Target, ribosomal RNA small subunit methyltransferase E from Verrucomicrobiota: MHRFYVPPLDCQKDEFELRAQDARHALNVLRLVDGNEVEVLNGRGDVLRARILASSRRCVTVKVESRIHRPADKPALGLALPLLKPKAMDWSLQKATELGVSHIWLIDAERSVVRWSIKDHASKLDKLNTLLIESMKQCGAVWKPQVSRPMPLPDCLDTMGDQWSCLFGNLNPDIEPTAIWKAAETIDLQSICWCVGPEGDFTPEEYQTLNASSARAVDLGPLVLRAETAVACGLSVLGQWIHFRRQTEA

Starting binder, a nanobody (VHH): QVQLVESGGGVVQTGDSLMLSCTVSGHIDEIYAMGWFRQTPRKQREFVAAIDSTNGFTIYGNSVKGRFTVSRDNAKNMVYLRMNSLKPEDTAVYFCAVLLPYSSYPRKPEEYNYWGQGTQVTVSS

Residues are numbered sequentially along each chain, without an antibody numbering scheme. Every structure and effect described here is computed rather than measured.

The site spans strand, loop and helix surfaces of the target. The binder's CDR2 lies against target strand residues H103, W164 and S191 and the loops around them. CDR3 reaches target R149 and two helical patches, one around L125 and D126 and the other from D155 to T159. CDR1 meets target L9, K144 and Q146, and framework K65 pairs with target D162. Each mutant is made from the current lead, initially the starting binder, and compared with it.

Y102→G removes a CDR3 side chain that rests on target L125, D126 and N129 and hydrogen-bonds to D126, while its backbone pairs with that of target R149. The predicted outcome for engagement of the target is a loss. Glycine only grazes L125 and R149, and a new hydrogen bond from binder N55 to target S102 does not compensate. The missing packing and a floppier backbone probably both contribute.

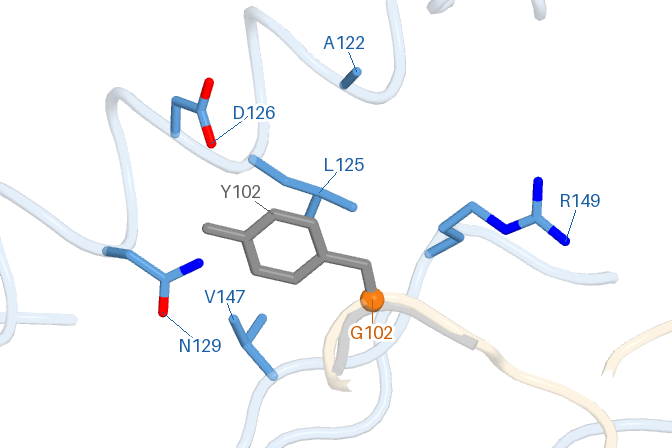
Y102→G near target L125, D126, N129 and R149, with the old side chain in gray, the new one in orange and target residues in blue. These views use one predicted model apiece and draw its polar contacts as dashes; some don't hold up in repeat predictions, and the text doesn't count them.

Y102→H puts a smaller ring in place of the same tyrosine, against target L125, D126 and N129. Following this edit, the binder is expected to bind far less tightly. The mutant cannot be placed reliably, so its contacts are unknown. A polar imidazole may suit the nonpolar part of this patch poorly, though that hardly explains a larger loss than with glycine.

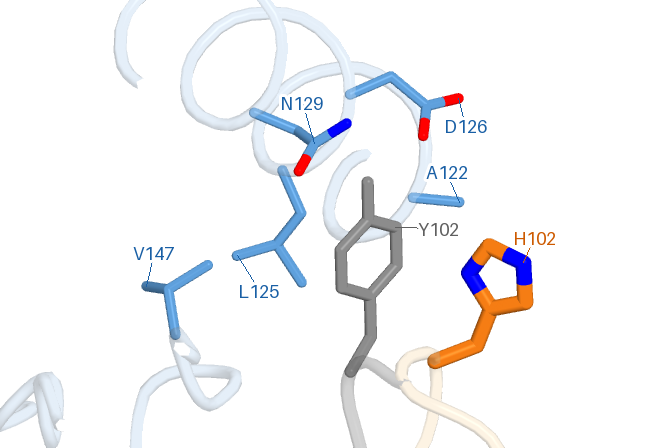
Y102→H laid onto the earlier design's pose, beside target L125, D126 and N129.

Y105→W/R107→Y changes two CDR3 residues. Y105 lies against target R149, M151 and D155 and hydrogen-bonds to D155, while R107 forms a salt bridge with target D158. With both edits in place, predicted binding is much weaker than for the current lead, and no dependable pose emerges. The pair removes a hydroxyl and a positive charge facing an acidic helix, a plausible cost that cannot be divided between the edits.

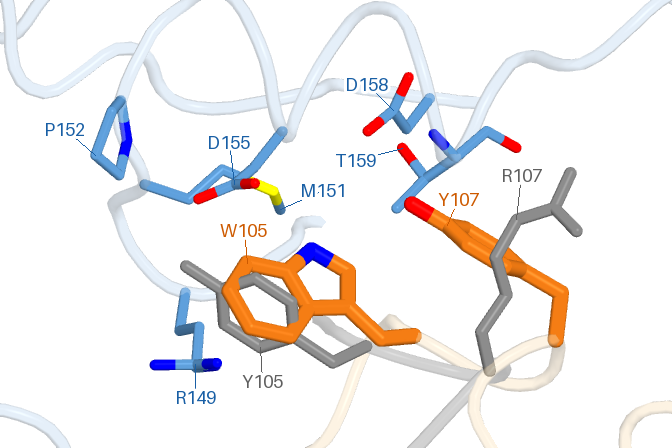
Y105→W/R107→Y with target R149, M151, D155, D158 and T159.

F57→E/Y105→T replaces two aromatics. F57 in CDR2 sits among target K74, A76, H103, Q163, W164 and S191, and Y105 covers target R149, M151 and D155. The computed result is a large loss of engagement, with the binder's position left uncertain. Glutamate brings charge to a partly nonpolar pocket and threonine has little of tyrosine's reach, so either could be responsible.

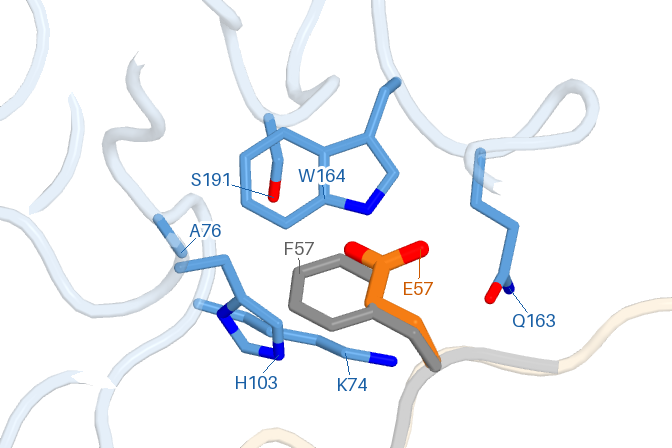
F57→E laid onto the earlier design's pose, among target K74, A76, H103, Q163, W164 and S191.

E30→S edits the CDR1 glutamate that forms a salt bridge with target K144. After this edit, the binder is predicted to hold the target much less tightly. No convincing complex is found. Serine is short and neutral, so the loss suggests that this charge pair helps anchor CDR1.

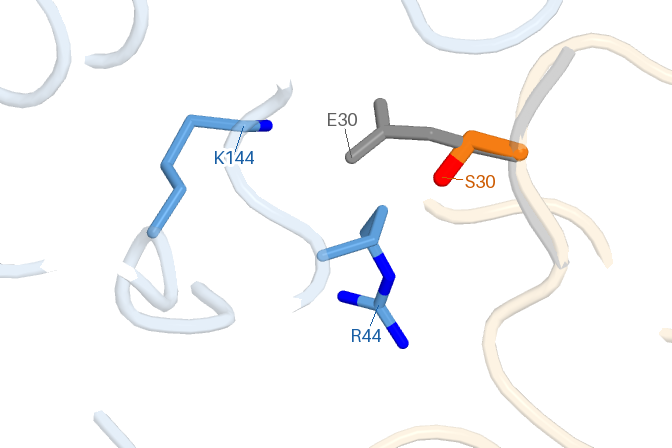
E30→S laid onto the earlier design's pose, near target R44 and K144.

G56→E/F57→Q alters adjacent CDR2 positions. G56 only brushes target K74 and Q163, while F57 fills the pocket by target H103 and W164. With this pair in place, modelled binding is far weaker than for the current lead, and the pose is unresolved. Glutamine offers no aromatic face to the pocket, and a side chain at 56 may strain the turn, but the two effects are not separated.

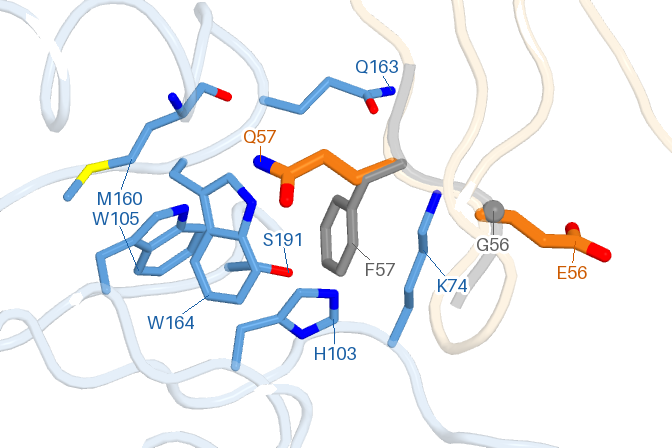
G56→E/F57→Q laid onto the earlier design's pose, with target K74, H103, Q163, W164 and S191.

D29→V/T54→N touches both CDR1 and CDR2. D29 contacts target L9 and hydrogen-bonds to its backbone. T54 hydrogen-bonds to target R44 and Q146 and lies against H103 and W143. The predicted effect on engagement is a large loss, with no trustworthy placement. Valine cannot make the aspartate's hydrogen bond, and asparagine lacks threonine's methyl group, but this mutant does not show which matters.

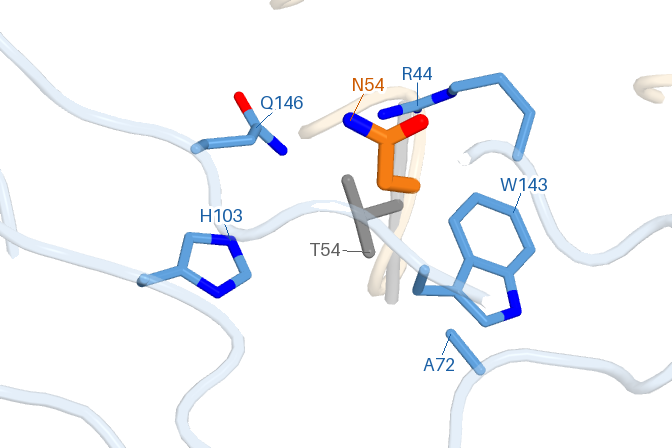
T54→N laid onto the earlier design's pose, near target R44, H103, W143 and Q146.

E30→S/Y102→I replaces the binder's partner for target K144 together with the tyrosine on target L125, D126 and N129. Following these edits, the binder is expected to bind far less tightly, and its pose is again uncertain. E30→S alone already gives such a loss, so the result says little about isoleucine at 102.

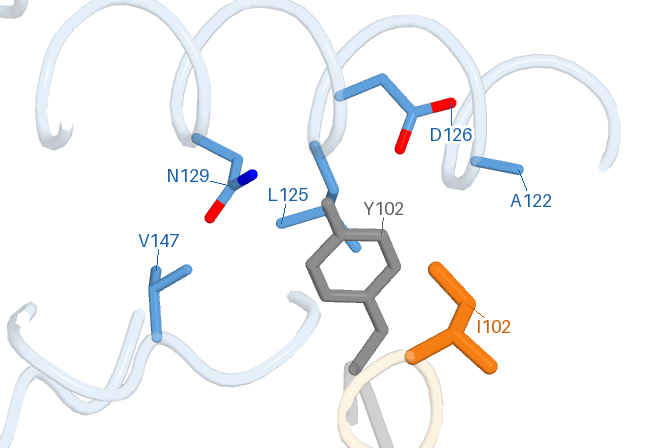
Y102→I laid onto the earlier design's pose, beside target A122, L125, D126 and N129.

N55→Y/K108→R edits CDR2 and CDR3. N55 rests on target K74 and H103 and hydrogen-bonds with K74 and the backbone of D73, while K108 has no consistent target contact. With these edits in place, predicted binding is stronger, and the mutant becomes the current lead. Y55 spreads over target A72, D73, A76, S102 and H103, and R108 just reaches target D155. Binder S53 and T54 each give up a hydrogen bond to target R44, and T54 leaves H103. The broad tyrosine contact is a plausible source of the gain, although neither edit is tested alone.

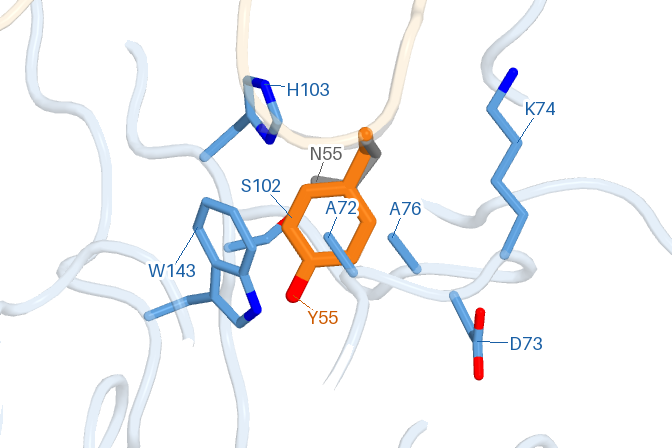
N55→Y with target A72, D73, K74, A76, S102 and H103.

Y102→G is now made with Y55 and R108 present. Here the tyrosine keeps its contacts with target L125, D126, N129 and R149 and also touches V147. The computed outcome for engagement is a loss. Glycine again barely meets L125 and R149, and binder S104 loses contact with target M151. Binder S53 and T54 gain contacts with target Q146, and R108 forms a salt bridge with target D155, but these apparently cannot replace a side chain at 102.

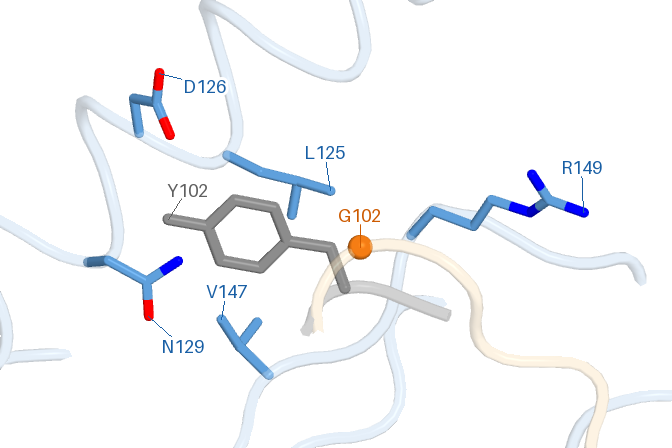
Y102→G near target L125, D126, N129, V147 and R149.

Y102→I, this time with E30 intact, replaces the same tyrosine on target L125, D126, N129 and V147. Following this edit, the binder is predicted to bind more tightly, and the mutant becomes the current lead, retaining Y55 and R108. I102 settles against target H121 and A122, and the backbone of binder S103 now hydrogen-bonds to target R149. Binder Y32 gains a backbone hydrogen bond to target Q146 and Y55 reaches target W143, while the T54 bond to Q146 and the S104 contact with M151 disappear. Taken with glycine and histidine, this suggests that the position favors nonpolar packing against the helix and can do without the bond to D126.

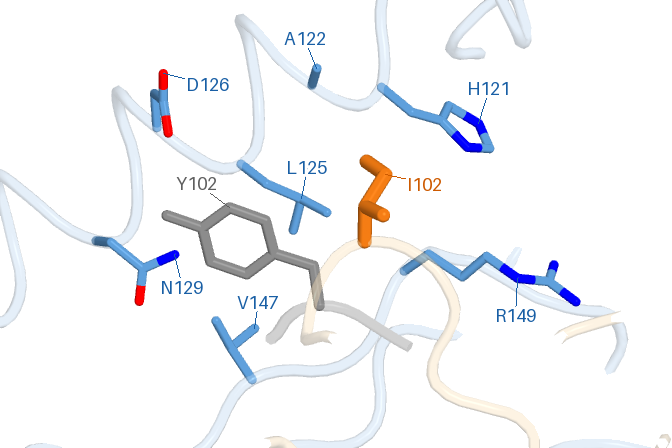
Y102→I with target H121, A122, L125, D126 and R149.

F57→W enlarges the ring that sits among target K74, A76, H103, Q163, W164 and S191. With tryptophan in place, modelled binding is much weaker than for the current lead. W57 keeps only H103, W164 and S191. Binder Y55 also loses target D73 and A76, and the salt bridge from binder E30 to target K144 breaks. The indole is probably too large to fit without displacing its neighbors.

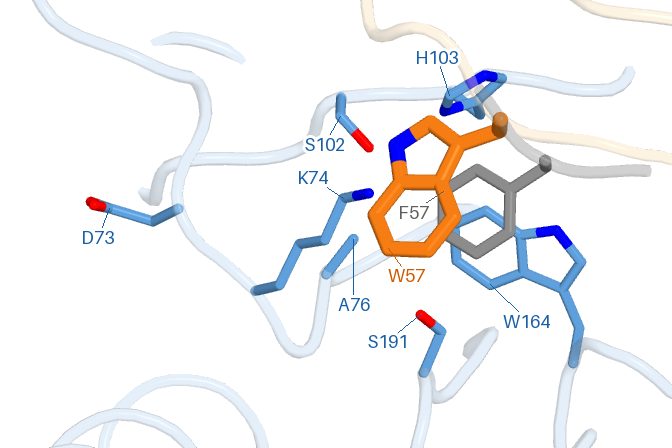
F57→W among target K74, A76, H103, W164 and S191.

R107→A truncates the CDR3 arginine that forms a salt bridge with target D158 and hydrogen-bonds to its backbone. The predicted consequence for engagement is a large loss, and the binder has no reliable position. Alanine can make neither interaction, which points to R107 as an anchor on the acidic helix. Its removal could also account for the earlier Y105→W/R107→Y result.

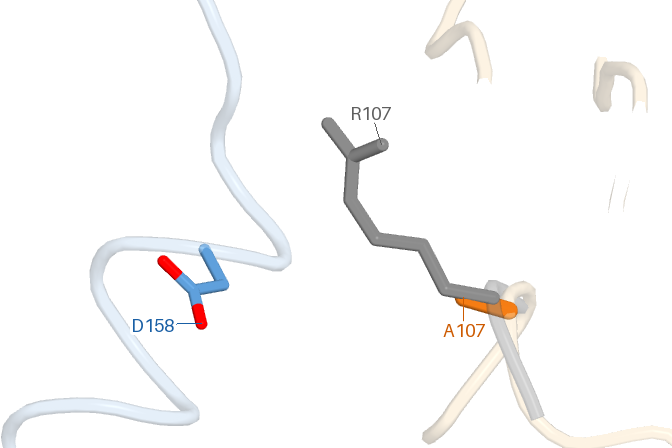
R107→A beside target D158.

F57→I/P106→A replaces the phenylalanine in the pocket by target H103 and W164 and the CDR3 proline resting on target T159. After these edits, the binder is expected to bind much less tightly. I57 reaches only Q163 and W164, A106 makes no lasting contact, and binder Y32 loses its backbone bond to target Q146. Isoleucine seems to underfill the pocket, but the loss of proline's contact and rigidity may contribute too.

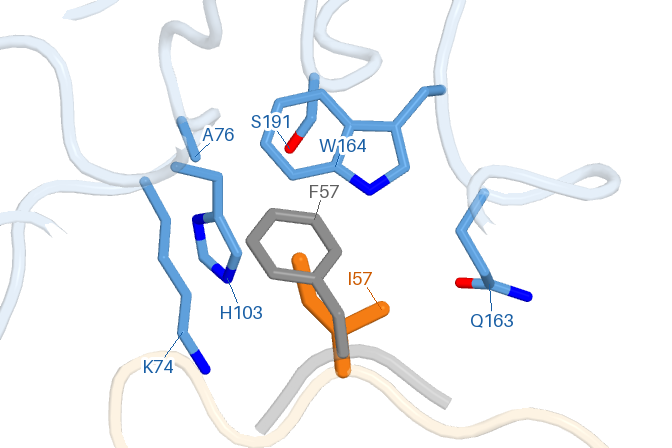
F57→I among target K74, A76, H103, Q163, W164 and S191.

T58→Y changes a CDR2 residue that hydrogen-bonds to target Q163 through both backbone and side chain. With this edit in place, predicted binding is weaker than for the current lead. Y58 keeps both bonds and adds packing against Q163, so the local contacts do not explain the loss. Farther away, binder Y105 moves onto target R149 and loses D158 and T159, which may reflect a less favorable seating of CDR3.

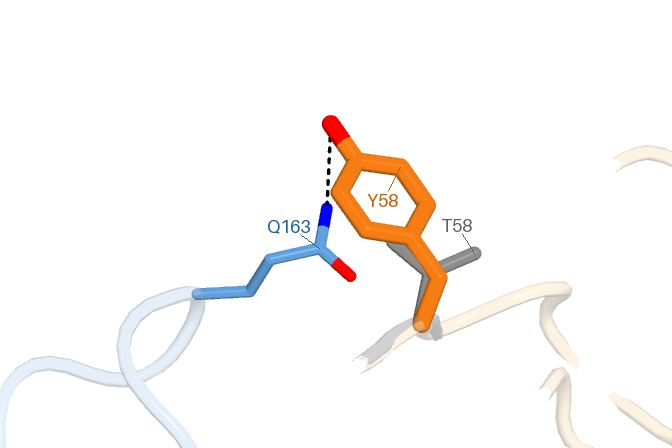
T58→Y beside target Q163.

T54→N is made alone, at a threonine that in the current lead only packs against target W143. The computed outcome for engagement is essentially no change, and the edit is not carried forward. N54 hydrogen-bonds to the backbone of target S102 and contacts H103 and Q146. These gains may be offset as binder Y32 loses its bond to Q146 and binder R72 comes near the like-charged target R44. This tolerance hints that D29→V drove the earlier D29→V/T54→N loss, although the background differs.

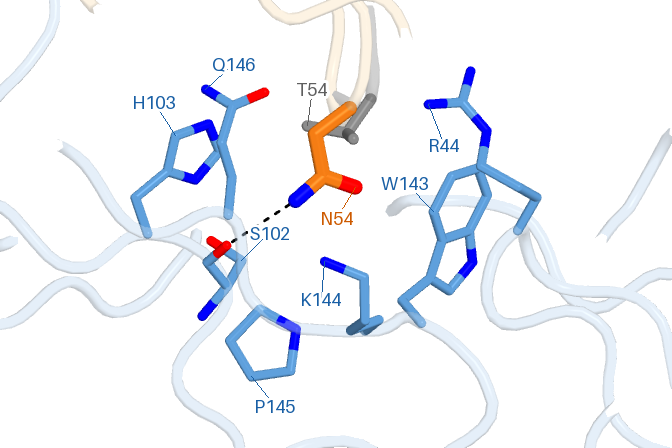
T54→N with target R44, S102, H103, W143 and Q146.

The best design overall carries N55→Y/Y102→I/K108→R. It has a confidently modelled interface and is predicted to bind far better than the starting binder.

Final binder: QVQLVESGGGVVQTGDSLMLSCTVSGHIDEIYAMGWFRQTPRKQREFVAAIDSTYGFTIYGNSVKGRFTVSRDNAKNMVYLRMNSLKPEDTAVYFCAVLLPISSYPRRPEEYNYWGQGTQVTVSS

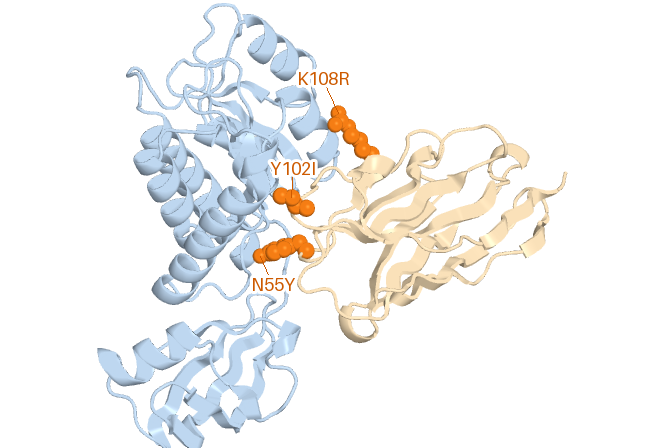
The whole final complex, with the target in pale blue, the binder in pale orange and the side chains that differ from the start as orange spheres.

The predictions favor a binder with two aromatics in CDR2. Tyrosine at 55, tested only together with R108, covers the target surface around A72, D73 and H103. Phenylalanine at 57 fits the pocket by target H103 and W164, where tryptophan fares much worse, as does every double mutant with an aliphatic, polar or acidic replacement. In CDR3, position 102 does best with a branched nonpolar side chain against target H121 and A122, and poorly with glycine or histidine.

The predictions also favor keeping two charge pairs, binder E30 with target K144 and binder R107 with target D158. Binder Y105, P106 and R108 line the same acidic target helix as R107 and are reasonable to retain, though none is tested in isolation. Binder position 54 accepts threonine or asparagine, while 58 prefers threonine to tyrosine. The main things to avoid are neutralizing either charged anchor, stripping the side chain from 102 and adding bulk at 57 or 58.